Side-chain swaps in a nanobody against a bacterial formyl transferase domain

The starting design was a nanobody (VHH) modeled against a bacterial formyl transferase N-terminal domain-containing protein, lying across a helix and a neighboring strand. All structures and binding outcomes here were computed, and none came from an assay.

Target sequence: MGLALNLHPALPTIPGIGHDVIPILEQHAEVGATLHEIVEKVDSGMIFHVETLPVPSGASRSWTRQVTQSLCLQMLEWSAQIIRQAPSVREAREALKRAGNGAGQQWGNLRRTRRQIANLVEETKRCDPASPIMQ

Starting binder sequence: EVQLVESGGGLVQPGGSLRLSCAASDYNIILYSMGWYRQAPGKGREFVAAIDYAGDTDYADSVKGRFTISRDNSKNTVYLQMNSLRAEDTAVYYCAARSLLGKEYAYWGQGTQVTVSS

This is the structural model for those sequences.
């Protein structure tokens, strides 16, 4: 009986893939990262914590990737310190629940396939080659 | 873990200028608060300047108006421009980093010596 955690490099409103493309194309006001429990369905387990950052004007795909990677690493370090101090898996789980903001967070319903993301990128190359996702 | 390496220290006359650099490796510092601290012989380490991930700066009163902290995230580097240097600025200058979620500066460089002497 272990505690299996994942760091999703996006807000829970973007489960699955496309986390460095969708926020830009859909002009989301925020990006972030999500610490959650691993279950069989991708990005559907209990959410322990979400970090949120505003998206600056003109933010690129590269910027989005760098920011969400940095958040994931910081949240990994943060969660590891909590887990290390706990005397059992049960207490670690409870400590993460107390320390995080996951209780008010919910996964979004829309998951995109690799083909759907590839199609969005290809369409953007054709219709708006100056798009920030090209960077 | 973030590894920080300072450079740019040296010997300079009073009134002179130096530019310190702090290059980070192994991790991108884009979401880190970065700071400069200094330690003169026989004294404790003191705060000099800080810049958060959004670019907001803070300075110790003793350096305000003379020192400028800046960051270049594309080069993973933080700078301290030191103008109008005084003898009391003589110290080892340390670069430090604090994660967005962290309470304290947890990553420190080895330091670079600044000596202001006539």
């Amino acid at each position: 009986m272990g505690l299996a955690l994942n760091l999703h490099p996006a807000l829970p409103t973007i489960p699955g893939i496309g986390h460095d493309v969708i926020p830009i194309l859909e002009q989301h006001a925020e990006v972030g990262a999500t610490l959650h429990e691993i279950v069989e369905k991708v990005d559907s387990g209990m959410i322990f914590h979400v970090e949120t950052l505003p998206v600056p004007s003109g933010a690129s795909r590269s910027w989005t990737r760098q920011v969400t990677q940095s958040l994931c690493l910081q949240m990994l370090e943060w969660s590891a310190q909590i887990i290390r101090q706990a005397p059992s898996v049960r207490e670690a789980r409870e400590a993460l629940k107390r320390a995080g903001n996951g209780a008010g967070q919910q996964w979004g319903n829309l998951r995109r396939t690799r083909r759907q993301i590839a199609n969005l990128v290809e369409e953007t190359k054709r219709c708006d080659p100056a798009s920030p996702i090209m960077q | 873990e973030v590894q920080l390496v300072e450079s740019g220290g040296g010997l300079v006359q009073p009134g002179g200028s130096l530019r310190l650099s702090c290059a980070a490796s192994d991790y991108n510092i884009i979401l880190y608060s970065m700071g400069w601290y200094r330690q003169a012989p026989g004294k404790g380490r003191e705060f000099v300047a800080a810049i958060d991930y959004a670019g907001d700066t803070d300075y110790a009163d003793s350096v305000k108006g003379r020192f400028t902290i800046s960051r270049d995230n594309s080069k993973n580097t933080v700078y301290l421009q030191m103008n109008s240097l005084r003898a009391e600025d003589t110290a080892v200058y340390y670069c430090a980093a604090r994660s967005l979620l962290g309470k304290e500066y947890a990553y420190w460089g080895q330091g670079t010596q600044v000596t202001v002497s006539s």

Residues are numbered sequentially along each chain, not by an antibody scheme. In the binder's CDR1 loop, Tyr27, Ile30, Leu31 and Tyr32 lined the target helix from Gln66 to Gln74. Tyr53 of CDR2 rested on the target's strand residue Leu53. In CDR3, Leu101 lay against target Glu51, Gln74, Met75 and Trp78, and Tyr107 hydrogen-bonded to target Glu77. The backbones of binder Leu31 and Leu100 both hydrogen-bonded to target Gln74. Each variant was made from, and compared with, the best design up to that point, called the template.

1. Modeling suggested that, upon Leu31→Gly and Tyr32→Phe in CDR1, the binder gained greatly in affinity. Gly31 gave up leucine's packing on target Leu53, Val67, Ser70 and Leu71 but kept the backbone bond to Gln74, which Phe32 still touched. Binder Ile30 and Tyr53 reached target Trp63, and Tyr53 hydrogen-bonded to the target's Pro54 backbone, while binder Tyr27, Ser99 and Tyr107 lost contacts. Removing bulk may have let the loops settle differently. This variant became the template.

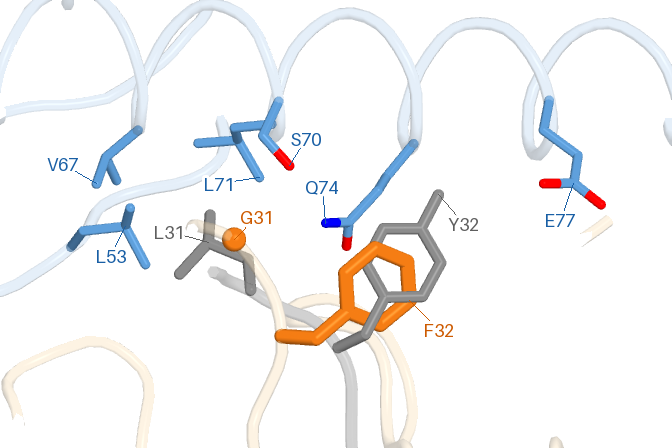
Leu31→Gly and Tyr32→Phe near target Val67, Leu71 and Gln74, with old side chains gray, new ones orange and target residues blue. Throughout, dashed lines are the polar contacts of just the one model drawn; a bond that most other predictions lack is treated as absent in the text.

2. Predicted engagement of the target by the Phe32→Tyr, Ser33→Asp, Gly102→Arg and Ala106→Thr variant intensified. Tyr32 leaned on target Gln74 as phenylalanine had, Arg102 in CDR3 only grazed target Gln81, and binder positions 33 and 106 made no lasting contact before or after. These contacts did not explain the gain. All four swaps were carried forward.

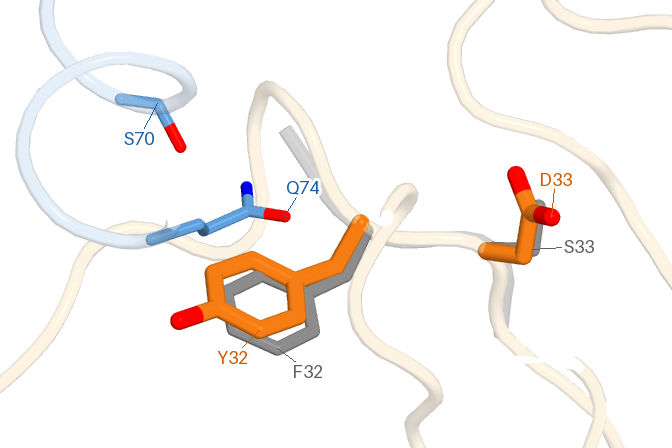
Phe32→Tyr and Ser33→Asp, with target Ser70 and Gln74.

3. With Tyr53→Ile, Ser99→Leu and Leu101→Pro, the template was predicted to remain by far the better binder. The variant could not be placed reliably. The swaps removed the ring lying on target Leu53 and Trp63, a serine then hydrogen-bonded to target Gln74, and the leucine against target Met75 and Trp78. Proline also lacks a backbone NH and may have distorted CDR3.

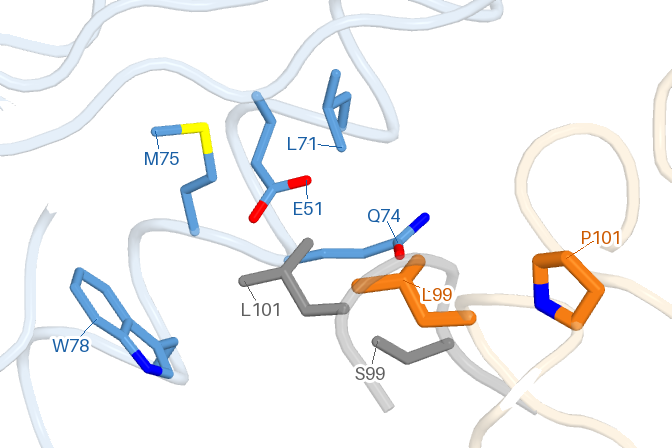
Leu101→Pro and Ser99→Leu laid onto the template's pose, near target Gln74, Met75 and Trp78.

4. Modeling suggested that, upon Asp52→Asn, Leu101→Ala and Tyr107→Asn, the binder gained affinity. Ala101 no longer reached target Glu51 or Trp78, but still touched Gln74 and Met75 and added a backbone hydrogen bond to Gln74. Binder Lys103 formed a salt bridge with target Glu51, Arg102 met target Trp78, and Tyr53 settled on target Pro54. Neither asparagine contacted the target steadily. The smaller residue at 101 plausibly let CDR3 sit closer, though it was not tested alone. This variant became the template.

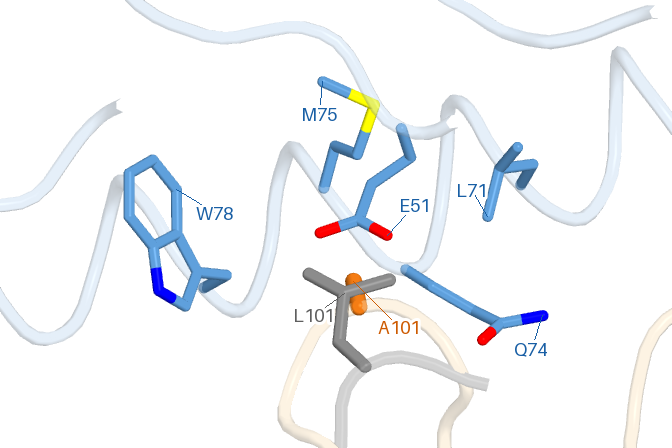
Leu101→Ala, with target Glu51, Gln74, Met75 and Trp78.

5. Computed engagement by the Gly31→Leu, Ala101→Leu, Lys103→Arg and Thr106→Gln variant waned sharply, and no dependable pose emerged. Both small residues whose backbones bonded to target Gln74 had been enlarged, which may have crowded the helix. Arginine preserved the charge facing target Glu51, and Thr106 had made no steady contact. The template was kept.

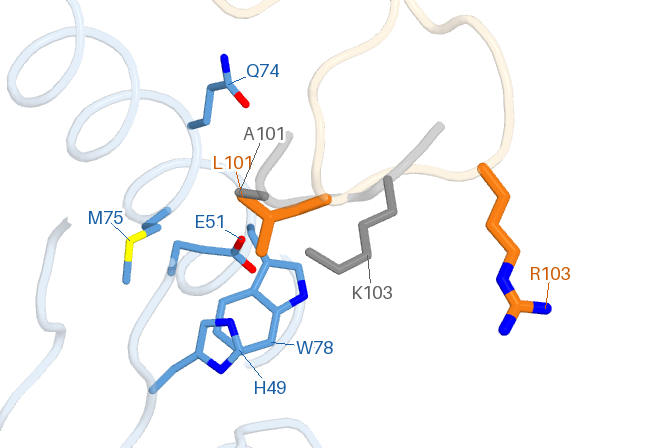
Ala101→Leu and Lys103→Arg, with target Glu51, Gln74 and Trp78.

6. Ile30→Ser and Ala101→Asn left the template far ahead in predicted binding. The variant's placement was uncertain. Serine offered little to replace isoleucine's nonpolar contact with target Gln66 and Val67, and asparagine put a larger, polar group where alanine had met target Met75. Either could have contributed.

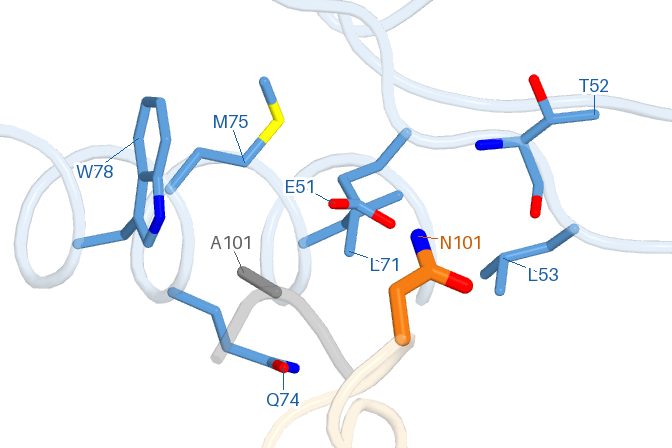
Ala101→Asn laid onto the template's pose, near target Leu71, Gln74 and Met75.

7. Modeling suggested that, upon Ile30→Val, Gly31→Asn and Leu100→Phe, the binder lost much of its affinity, and it found no convincing position. Valine shortened the side chain on target Val67, while the other swaps enlarged two residues bonded through their backbones to target Gln74. Crowding there was a possible cause. The template stood.

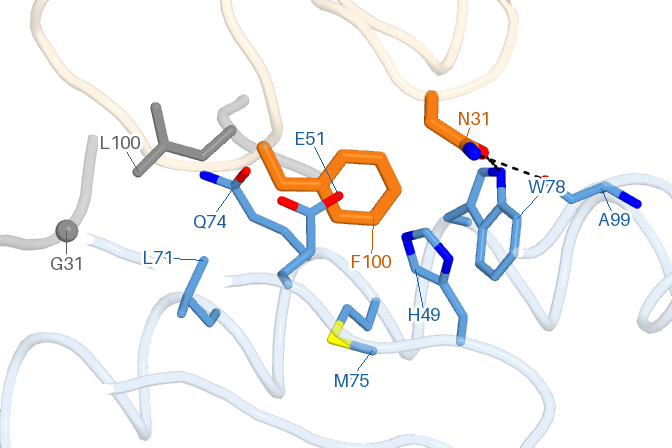
Leu100→Phe and Gly31→Asn, with target Leu71, Gln74 and Met75.

8. Predicted engagement by the Tyr53→Phe, Ser99→Thr, Leu100→Ile and Ala101→Val variant fell steeply. Packing actually spread: Thr99 pressed on target Gln74, Ile100 added target Leu71, and Val101 added target Glu51 and Trp78. Binder Asn28 also bonded to target Gln66. However, Phe53, lacking the hydroxyl, lost the bond to the target's Pro54 backbone, binder Ile30 lost its backbone bond to target Ser70, and the Lys103 salt bridge disappeared. The extra packing apparently did not compensate, and the swaps were dropped.

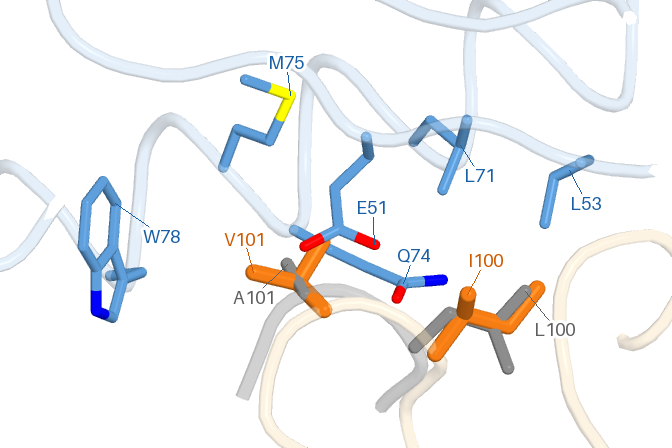
Ala101→Val and Leu100→Ile, with target Leu53, Leu71, Met75 and Trp78.

9. The template was predicted to bind far better than the Gly31→Ala, Tyr53→Phe, Leu100→Tyr and Arg102→Ile variant. Ala31 added contact with target Val67 and Leu71, and Tyr100 kept leucine's contacts. Phe53 lost target Trp63 and the Pro54 hydrogen bond, and Ile102 traded arginine's bond to target Gln81 for packing on Glu77. The backbone bond to target Ser70 passed from binder Ile30 to Asn28, hinting that even a methyl at 31 might shift CDR1.

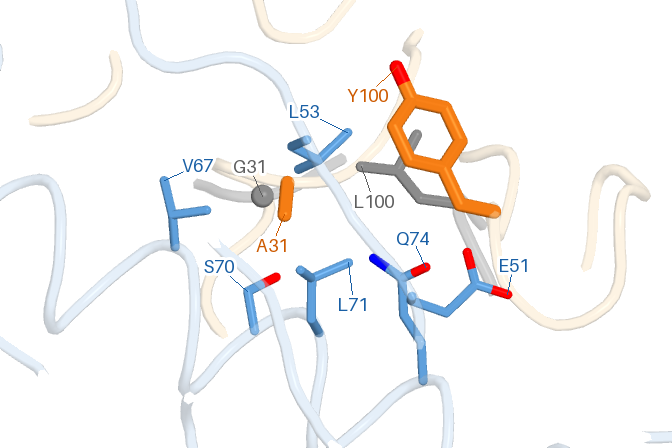
Leu100→Tyr and Gly31→Ala, with target Leu53, Val67, Leu71 and Gln74.

10. Modeling suggested that, upon Ile30→Pro, Tyr53→Asn, Ala54→Leu and Arg102→Gly, affinity dropped heavily. No trustworthy pose was obtained. The swaps altered all three loops, removing side chains that had covered target Val67, Trp63 and Trp78 and adding bulk where Ala54 had touched target Pro56. No single cause could be assigned, and the template was retained.

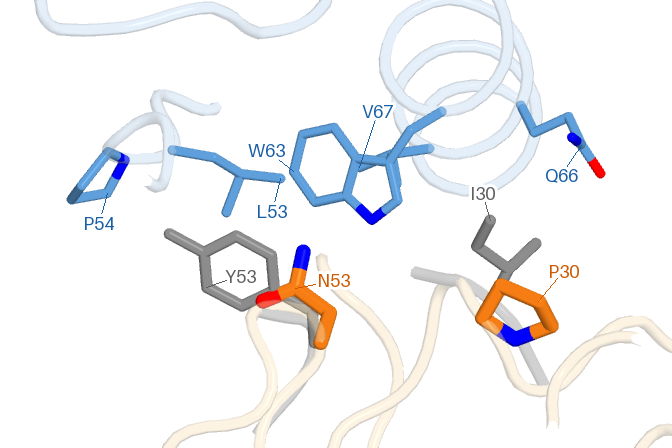
Tyr53→Asn and Ile30→Pro laid onto the template's pose, near target Pro54, Trp63 and Val67.

11. Computed engagement by the Gly31→Leu, Asn52→Asp, Ala101→Leu and Arg102→Gly variant waned greatly. Both leucines recovered their original packing, but Leu101 lacked alanine's backbone bond to target Gln74. Gly102 abandoned target Trp78 and Gln81, and Asp52 stayed off the interface. Binder Tyr53 left target Pro54, and Ile30 lost its bond to target Ser70, as though the loops had been pushed out of place. The template was unchanged.

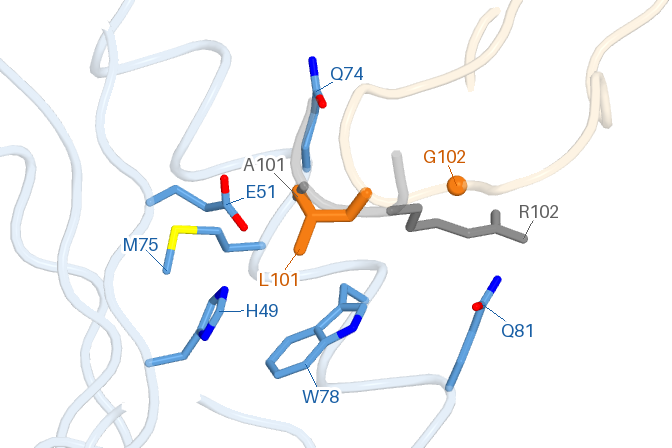
Ala101→Leu and Arg102→Gly, with target Gln74, Trp78 and Gln81.

12. Gly31→Thr and Tyr32→Asp left the template much the stronger predicted binder. The variant had no well-defined pose. Threonine placed a branched side chain against the target helix, while aspartate replaced the ring on target Gln74 with a negative charge near target Glu77. Crowding, lost packing and repulsion were all plausible.

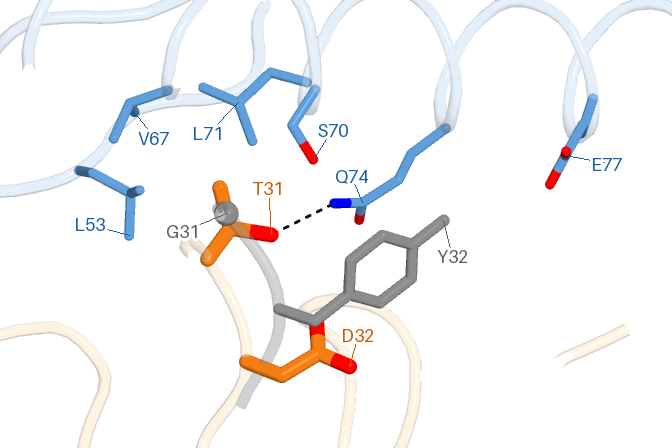
Gly31→Thr and Tyr32→Asp, with target Leu71, Gln74 and Glu77.

13. Modeling suggested that, upon Tyr32→Phe, Tyr53→Trp, Ala54→Ser and Ser99→Lys, the binder lost a great deal of affinity and could not be positioned with confidence. Phe32 had been accommodated in variant 1, making the other swaps likelier causes. Tryptophan could not reproduce tyrosine's hydroxyl near target Pro54, serine added polarity beside target Pro56, and lysine introduced a long, charged chain near target Gln74. None was adopted.

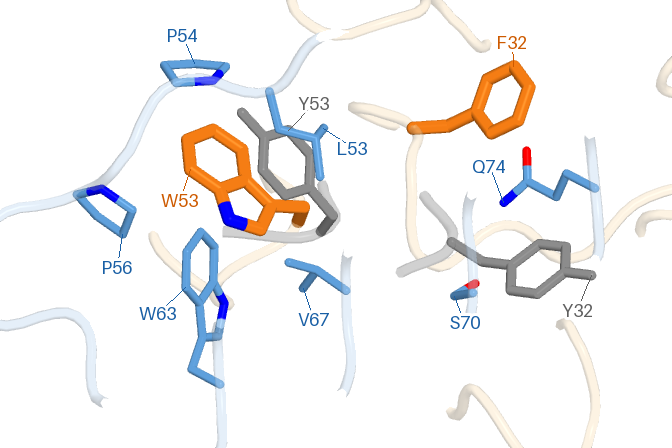
Tyr53→Trp and Tyr32→Phe, with target Pro54, Trp63 and Gln74.

14. Predicted engagement by the Gly31→Leu and Ala101→Leu variant weakened sharply. Leu31 packed on target Leu53, Val67, Ser70 and Leu71, and Leu101 on target Glu51, Met75 and Trp78. Yet position 101 lost target Gln74, binder Ile30 lost its bond to target Ser70, and binder Tyr53 lost both packing and bonding to target Pro54. The pair alone thus sufficed for the decline, probably by displacing neighboring residues, though their separate shares were unresolved. The template stayed.

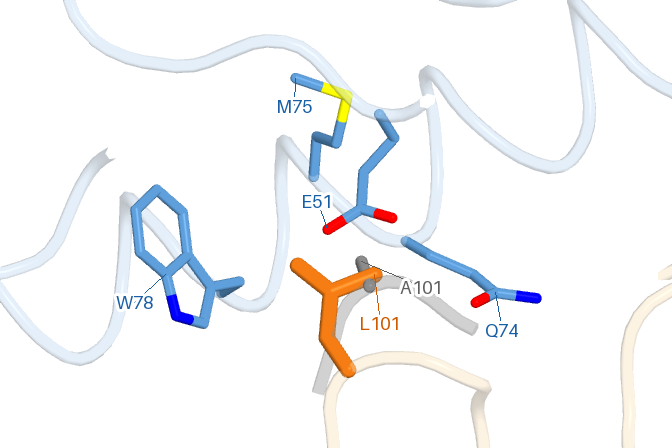
Ala101→Leu, with target Glu51, Gln74, Met75 and Trp78.

15. The template was expected to bind far better than the Gly31→Leu, Arg98→Lys, Ala101→Leu and Arg102→Leu variant. Leu101 kept its backbone bond to target Gln74 this time, and Leu102 lay against target Glu77, Trp78 and Gln81 without arginine's hydrogen bond. Binder position 98 made no steady contact. Once more, the leucines at 31 and 101 came with the loss of Ile30's bond to target Ser70 and Tyr53's hold on target Pro54.

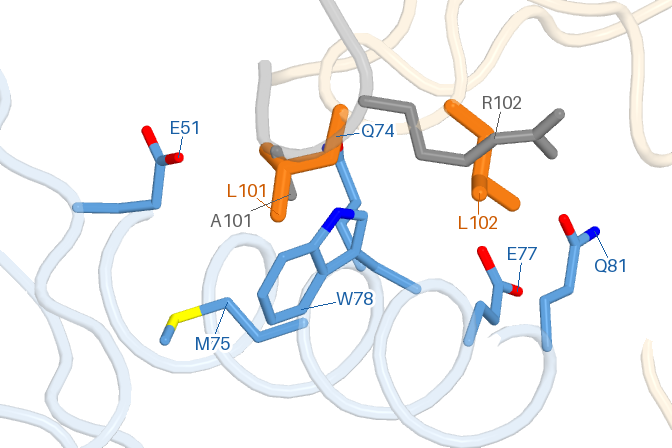
Ala101→Leu and Arg102→Leu, with target Gln74, Glu77, Trp78 and Gln81.

16. Modeling suggested that, upon Tyr53→Ile, Ala54→Thr and Arg102→Lys, affinity fell substantially, with no reliable pose. Isoleucine lacked the ring and hydroxyl that had engaged target Leu53, Pro54 and Trp63, and threonine added a branch beside target Pro56. Lysine kept the charge but not the flat guanidinium group that can suit a tryptophan such as target Trp78. The swaps were discarded.

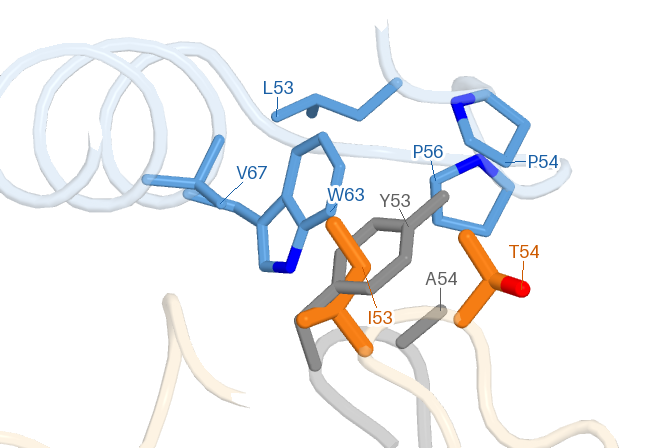
Tyr53→Ile and Ala54→Thr, with target Pro54, Pro56 and Trp63.

17. Computed engagement by the Gly31→Asp and Tyr53→Lys variant waned markedly, and its position was left uncertain. Both swaps directed charges at largely nonpolar surface, around target Val67 and Leu71 for aspartate and target Leu53 and Trp63 for lysine. Burying such charges would probably have been costly. The template was kept.

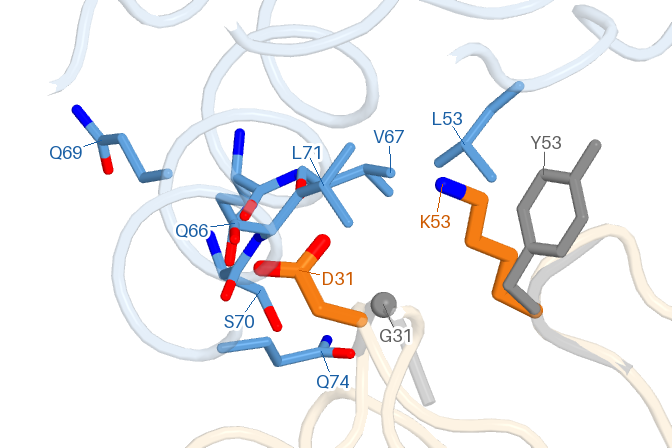
Tyr53→Lys and Gly31→Asp laid onto the template's pose, near target Leu53, Val67 and Leu71.

18. With Gly31→Leu and Ala54→Asp, the template again remained far stronger in predicted binding. No credible pose was found. Leucine restored bulk against the target helix, and aspartate set a charge where alanine's methyl had met target Pro56. Their effects could not be separated.

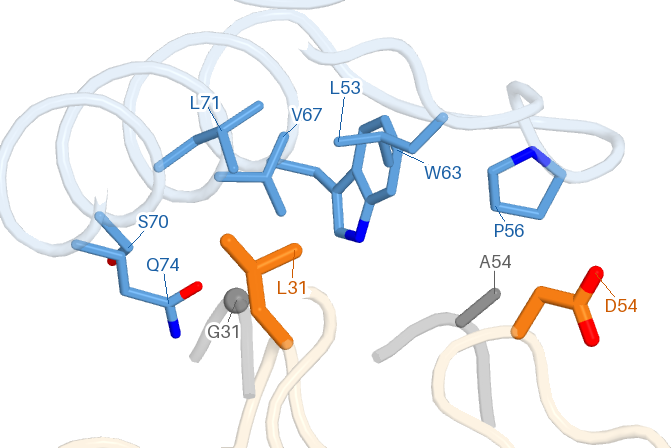
Gly31→Leu and Ala54→Asp, with target Pro56, Val67 and Leu71.

The best design overall was variant 4, predicted to bind far better than the start, with a modeled interface of moderate confidence. It carried Leu31→Gly, Ser33→Asp, Asp52→Asn, Leu101→Ala, Gly102→Arg, Ala106→Thr and Tyr107→Asn.

Final binder sequence: EVQLVESGGGLVQPGGSLRLSCAASDYNIIGYDMGWYRQAPGKGREFVAAINYAGDTDYADSVKGRFTISRDNSKNTVYLQMNSLRAEDTAVYYCAARSLARKEYTNWGQGTQVTVSS

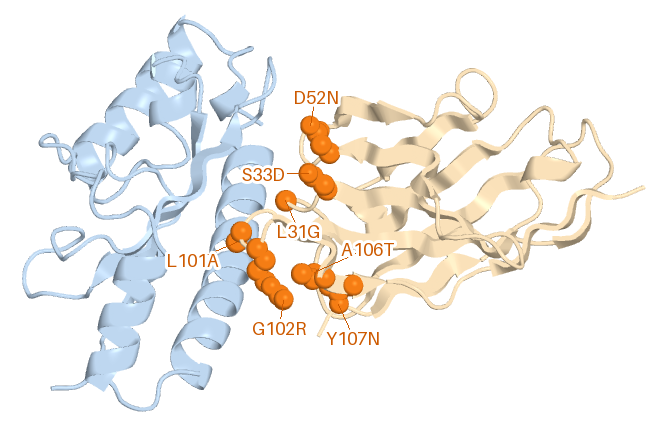
The whole final complex, with the target pale blue, the binder pale orange and side chains differing from the start as orange spheres.

Because swaps always came in groups, the preferences at individual positions remained inferences. The predictions favored a close backbone fit around target Gln74, which hydrogen-bonded to binder positions 31, 100 and 101. That fit was best with glycine at 31, leucine at 100 and alanine at 101, with an aromatic ring at 32 alongside. On one flank, they favored Ile30 against target Gln66 and Val67 with its backbone bonded to Ser70, Tyr53 covering target Leu53, Pro54 and Trp63 and bonding to the Pro54 backbone, and a small, nonpolar Ala54 beside target Pro56. On the other, they favored Arg102 against target Trp78 and Gln81, and Lys103 paired with target Glu51.

The predictions argued against enlarging binder positions 31 and 101, replacing Tyr53, or placing charges against the target's nonpolar patches. Added hydrophobic packing was repeatedly disfavored when it came at the expense of these hydrogen bonds.